# Editing a minibinder against ribosomal protein bS6

The target is small ribosomal subunit protein bS6 from a candidate division WOR-3 bacterium.

Target sequence: MKKYELAVIIDGNLNEESVNKIRQELTENLTGYGATVTETKIERRAFAYPIRKQREGTYLFINFYAPPTTPENLRRDLLHREELLRIAIFRLPEKNAAQTNENEKTTSVPSV

Starting binder: MEEEEEEEEEEEEEIRINKEFFKFVLERQIEQLRGEKFDPAERERFEEFLKKYPWARELLKNGGKVVIFDLEELFKEFEEFLEQ

Here is the predicted structure of the unmutated complex.
Amino acid sequence: MKKYELAVIIDGNLNEESVNKIRQELTENLTGYGATVTETKIERRAFAYPIRKQREGTYLFINFYAPPTTPENLRRDLLHREELLRIAIFRLPEKNAAQTNENEKTTSVPSV
Amino acid sequence: MEEEEEEEEEEEEEIRINKEFFKFVLERQIEQLRGEKFDPAERERFEEFLKKYPWARELLKNGGKVVIFDLEELFKEFEEFLEQ
């Protein structure tokens, strides 16, 4: 299992209901690949200049854990979604804060 | 002639979409990895970084709709860029 974030920009002309449907569909696709979705976030953001006659776009972010084959499967599925303008899949660092507390106190380094 | 102009305009718009999207999502990812937001000077440097690095040029050239990034490697490259 590896840690990922899927980031997409959704056609700015789609309403909230359509954006929510896309969020649900992407979450179901991820679960179908064996992923565990940990967080989703939707942000409306203005463009610096109009793009495709749109002044704003909707950004959807999904954090998940999944097998390393998942990014390519997402790529194949998402290429066909015309309502998704661009898609980025980030492989995230595996480290979490919880494991560092005991050893940090022994790693003090005097500066020169 | 007219067909060439139309294709060039479409490519420029696709490049603009890539810049808007990837600039924002990469910036957001680095802020999350660091645990703190960029100040205006850092944002300027980040935009300069994105213009210089071959992976960004590859993205823009190929017009890819889907890209896969290793965020740890990207962050390391940006930190090195800042030290120049």

All structures and outcomes here are computed predictions, not experimental measurements.

## Trial 1: L71M

Binder L71, in helix 4, rests against target L92 and shares a backbone hydrogen bond with R91. Is L71M predicted to bind more tightly or more loosely than the starting design?

Result: Much more tightly, so it becomes the incumbent, the design that further edits build on. M71 keeps both contacts and also reaches target F90, probably because methionine is longer and more flexible.

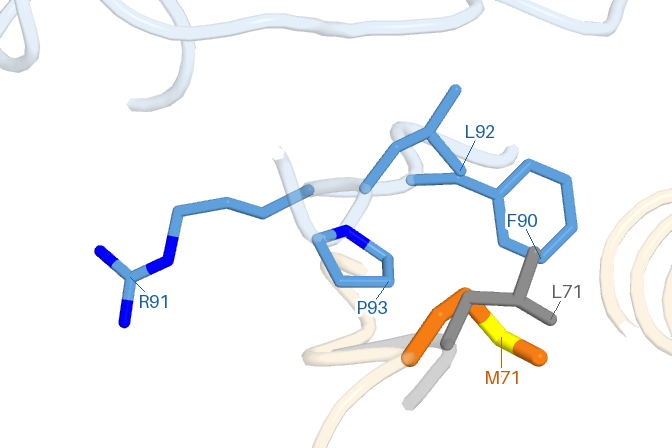
L71M beside target F90, R91, L92 and P93, with the old side chain gray, the new one orange and target residues blue. Each close-up shows one of several predicted models, with close polar atoms joined by dashes; the text counts only contacts that most of the models share.

## Trial 2: E13D

Binder E13, in helix 1, hydrogen-bonds to the backbone of target R52. True or false: E13D is predicted to outperform the incumbent.

Result: True, and the new incumbent carries both L71M and E13D. D13 keeps the bond and nestles against target I51 and R52. Binder E14 gains a salt bridge to target R52, and binder R16 bonds to the backbone of target P50. The shorter side chain may let this loop sit closer.

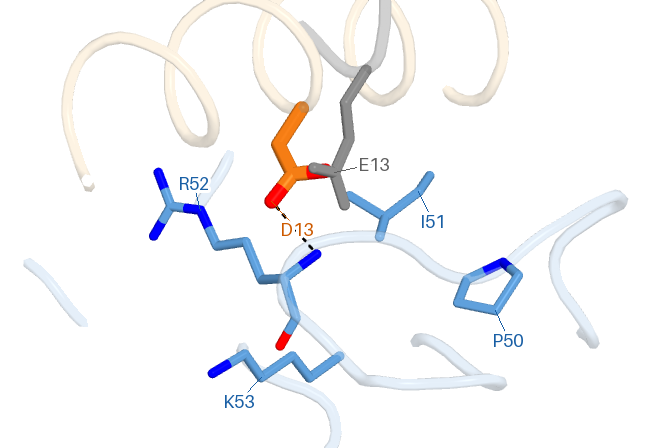
E13D with target P50, I51, R52 and K53.

## Trial 3: G63P

Binder G63 lies in a loop and makes no lasting target contact. Should you prioritize G63P?

Result: No; predicted binding falls. P63 only grazes target R86, and its rigid ring may restrict a loop that benefits from glycine's freedom.

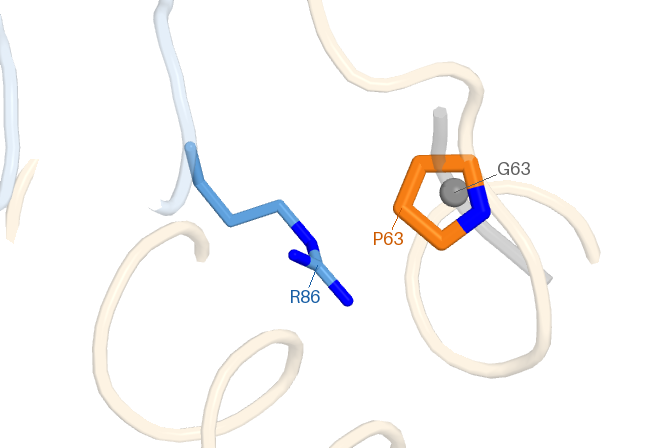
G63P with target R86.

## Trial 4: F24K

Binder F24, in helix 1, lies against target R45, Y59 and F61. True or false: F24K is predicted to bind less tightly than the incumbent.

Result: True, by a wide margin. K24 finds no stable contact, and binder D13 loses target I51 and R52. A charged chain is probably a poor substitute for a ring on this largely aromatic patch.

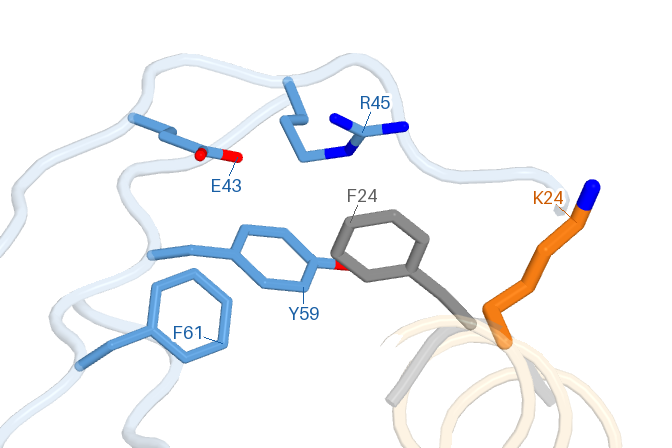
F24K with target E43, R45, Y59 and F61.

## Trial 5: R28K

Binder R28, in helix 1, forms a salt bridge with target E5, touches F61 and sits near the like-charged K41. Is R28K modelled as a tighter or looser binder than the incumbent?

Result: Looser. K28 keeps the salt bridge and the contact with target F61, and no longer crowds K41, so the contacts do not explain the drop.

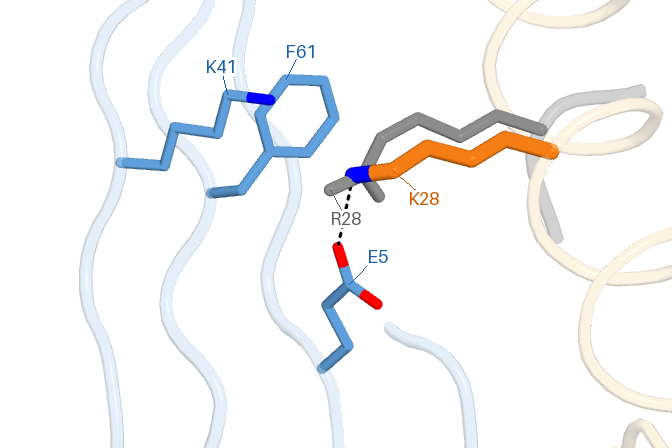
R28K with target E5, K41 and F61.

## Trial 6: F21L

Binder F21, in helix 1, sits among target A7, V8, I9, Y59, R86, I87 and A88. True or false: F21L is expected to outperform the incumbent.

Result: False; it falls far short. L21 retains only target I9 and Y59 while adding F90, and binder D13 and R16 lose contacts. Leucine seems unable to match phenylalanine's fit in this pocket.

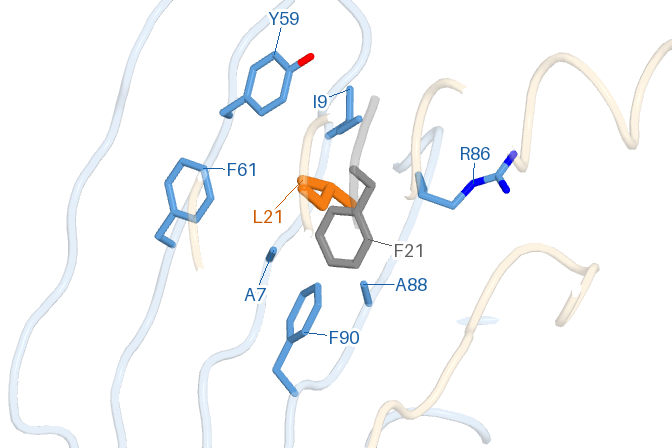
F21L, with the old binder laid onto the new pose, among target A7, I9, Y59, F61, R86, A88 and F90.

## Trial 7: F21Y

This edit adds a hydroxyl to binder F21, in the same pocket around target A7, I9 and A88. Does F21Y deserve priority?

Result: No; predicted binding falls sharply. Y21 hydrogen-bonds to the backbones of target A7 and A88 but loses V8 and I87, while binder D13 and R16 lose their bonds to the target loop. The new bonds apparently do not repay the cost of accommodating a polar group.

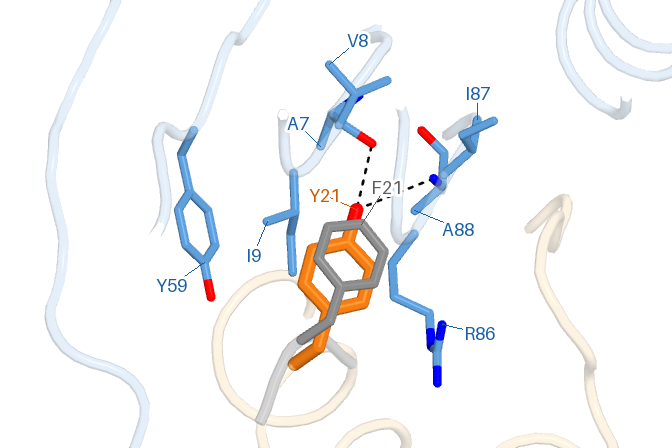
F21Y with target A7, V8, I9, Y59, R86, I87 and A88.

## Trial 8: K65E

Binder loop residue K65 hydrogen-bonds to the backbones of target L79, R81 and L84. It also leans on target L79, L84 and I87 and pairs its backbone with I87. True or false: K65E is modelled to bind less tightly than the incumbent.

Result: True, far less tightly. E65 merely rests against target L79, and binder D13 loses its contacts. Lysine's amine probably donates hydrogen bonds to a cluster of carbonyls, which glutamate cannot do.

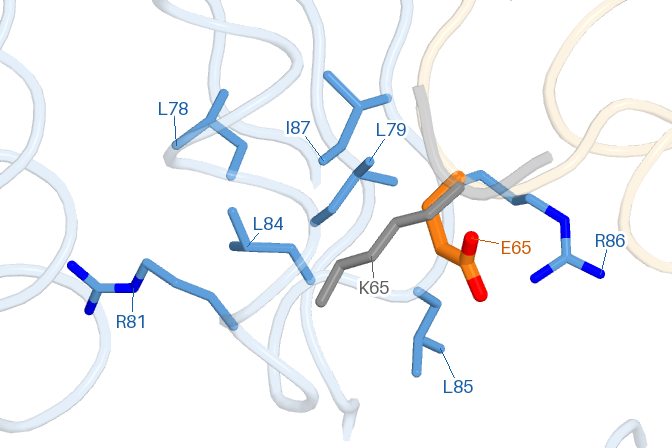
K65E with target L78, L79, R81 and L84 through I87.

## Trial 9: I68M

Binder I68, in strand 1, touches target P71 and I89. Is I68M a tighter or looser binder than the incumbent?

Result: Neither; predicted affinity is about the same, so the incumbent keeps I68. M68 adds target R75 to those contacts, with no evident benefit.

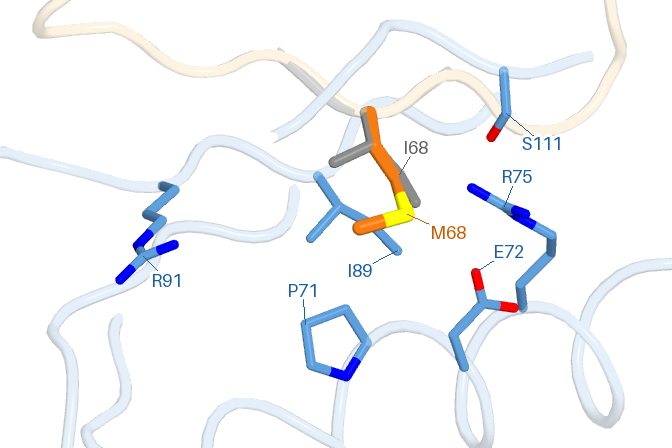
I68M with target P71, E72, R75, I89 and R91.

## Trial 10: K65A

This edit trims binder K65, whose side chain engages target L79, R81, L84 and I87. True or false: K65A is predicted to beat the incumbent.

Result: False; it does much worse. A65 keeps only the backbone pairing with target I87. Since neutral alanine and acidic glutamate both fare poorly, losing lysine's interactions is the likely shared cause.

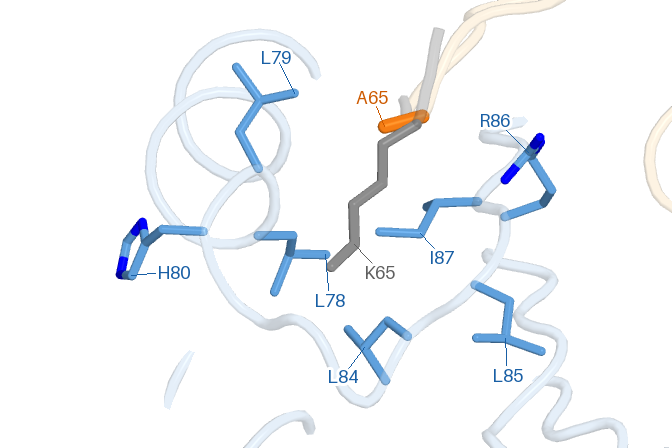
K65A with target L78, L79, H80 and L84 through I87.

## Trial 11: Q29I

Binder Q29, in helix 1, hydrogen-bonds to target E5 and lies against F90. Should Q29I be high on your list of binders to make?

Result: No; computed binding drops steeply. I29 loses the bond and only brushes target F90. Binder F24 and R28 gain contacts, but F21 loses target A7, V8 and Y59, suggesting that glutamine helps position the helix.

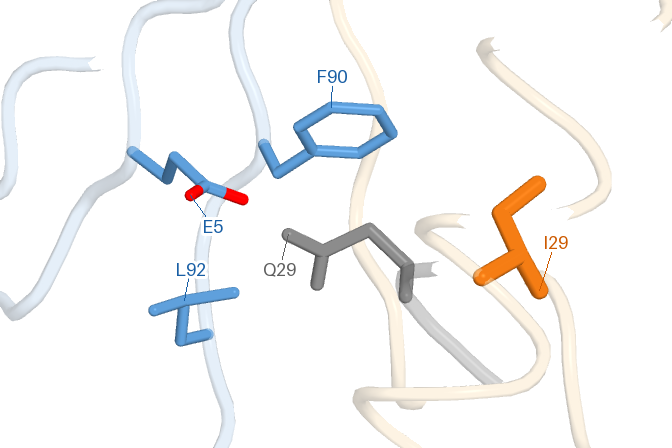
Q29I with target E5, F90 and L92.

## Trial 12: Q29V

Here the smaller valine replaces binder Q29, the partner of target E5 and F90. True or false: Q29V is expected to bind less tightly than the incumbent.

Result: True, and the loss is large. V29 makes no persistent contact, and binder F21 again loses target A7 and V8. Neither branched, nonpolar replacement can bond to target E5, which may explain both results.

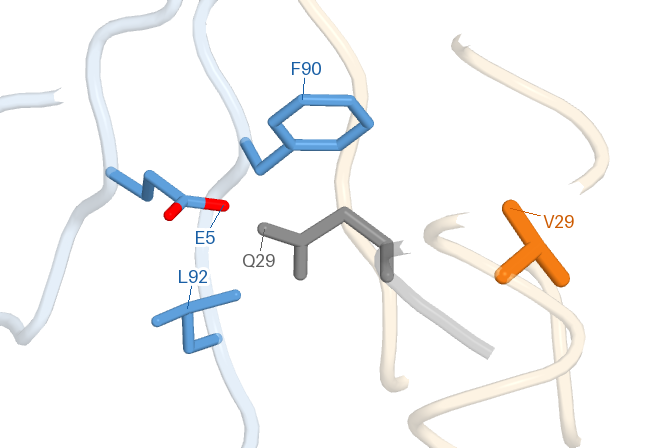
Q29V with target E5, F90 and L92.

## Trial 13: L26M

Binder L26, in helix 1, rests on target F90. Relative to the incumbent, does L26M tighten or loosen predicted binding?

Result: It loosens it. M26 still meets target F90, and binder E72 picks up target P93, so the contacts offer no clear reason.

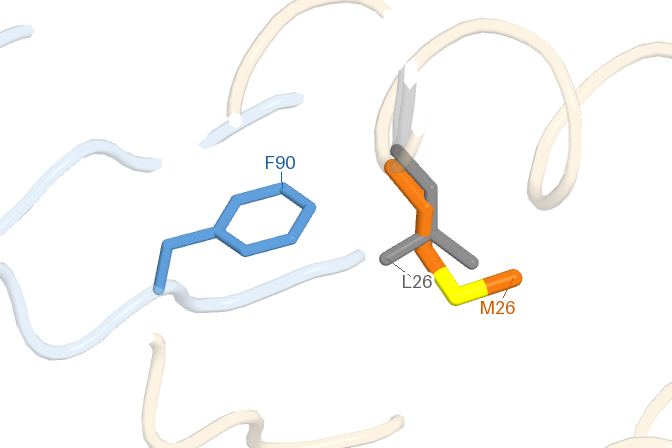
L26M with target F90.

## Trial 14: D70P

Binder D70, in strand 1, forms a salt bridge with target R91. True or false: D70P is modelled to outperform the incumbent.

Result: False; it underperforms badly. P70 scarcely reaches target R91. The lost charge pair probably matters, and proline may also strain the strand.

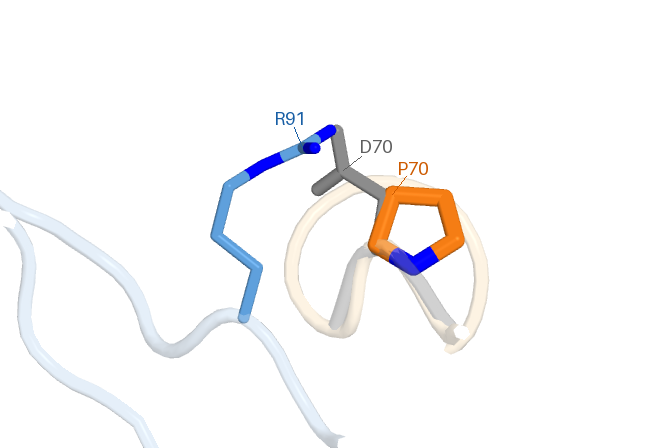
D70P with target R91.

## Trial 15: K19Y

Binder K19, in helix 1, makes only glancing contact with target Y49. Is K19Y worth prioritizing?

Result: No; predicted binding falls a long way. Y19 finds no lasting partner. Binder E6, N18 and E20 gain contacts, while D13 loses target I51 and R52. The helix may shift, though the contacts at position 19 do not show why.

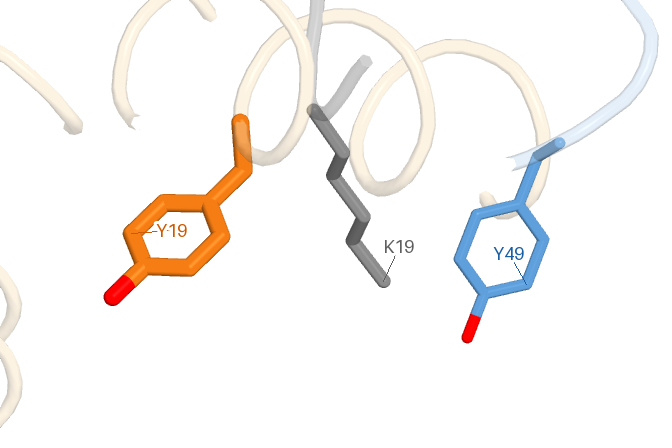
K19Y with target Y49.

## Trial 16: F21E

An acid replaces binder F21, whose ring spans target A7 through I9, Y59 and R86 through A88. True or false: F21E is predicted to bind less tightly than the incumbent.

Result: True, much less tightly. E21 touches target I9 and F47 and hydrogen-bonds to Y59 and the A48 backbone, leaving most of the pocket. Binder D13 also loses its contacts. As with leucine and tyrosine, the likely problem is giving up a snug, nonpolar fit.

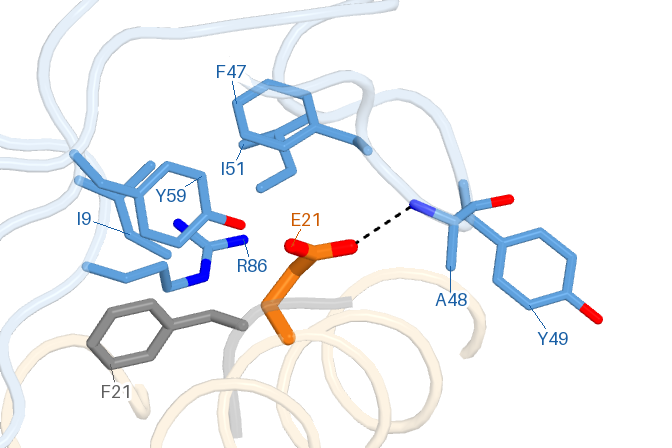
F21E with target I9, F47, A48, Y49, I51, Y59 and R86.

## The final design

The best design carries L71M and E13D and is predicted to bind far better than the starting binder.

Final sequence: MEEEEEEEEEEEDEIRINKEFFKFVLERQIEQLRGEKFDPAERERFEEFLKKYPWARELLKNGGKVVIFDMEELFKEFEEFLEQ

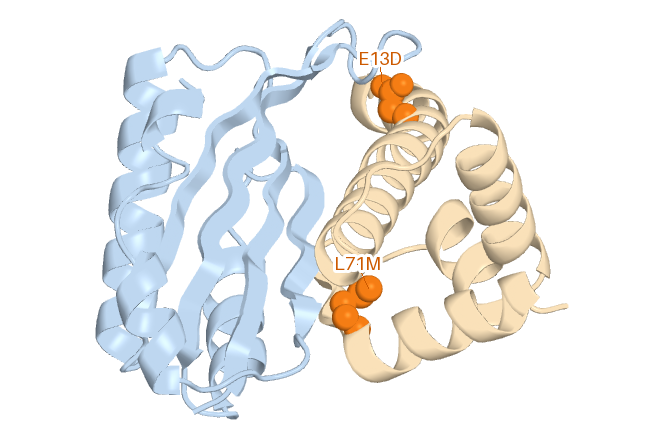
The final complex, with the target pale blue, the binder pale orange and the side chains changed by E13D and L71M as orange spheres.

## What this target wants from a binder

The predictions favor a helix lying across the target's sheet and a strand pairing with target I87 through R91. On the binder's helix, they favor phenylalanine at 21 and 24 for the surface around target Y59, and leucine at 26. Binder R28 and Q29 are the preferred partners for target E5, and the short acid D13 suits the target loop at I51 and R52.

In and around the binder's strand, they favor lysine at 65 for the backbones of target L79, R81 and L84, aspartate at 70 opposite target R91, and methionine at 71 to reach target F90 and L92. Binder position 68 accepts isoleucine or methionine.

The predictions argue against proline at binder 63 or 70, tyrosine at 19, charge at 21 or 24, and branched nonpolar residues at 29. Even conservative edits at 21, 26 and 28 lower predicted binding, and an added contact or hydrogen bond does not guarantee a gain.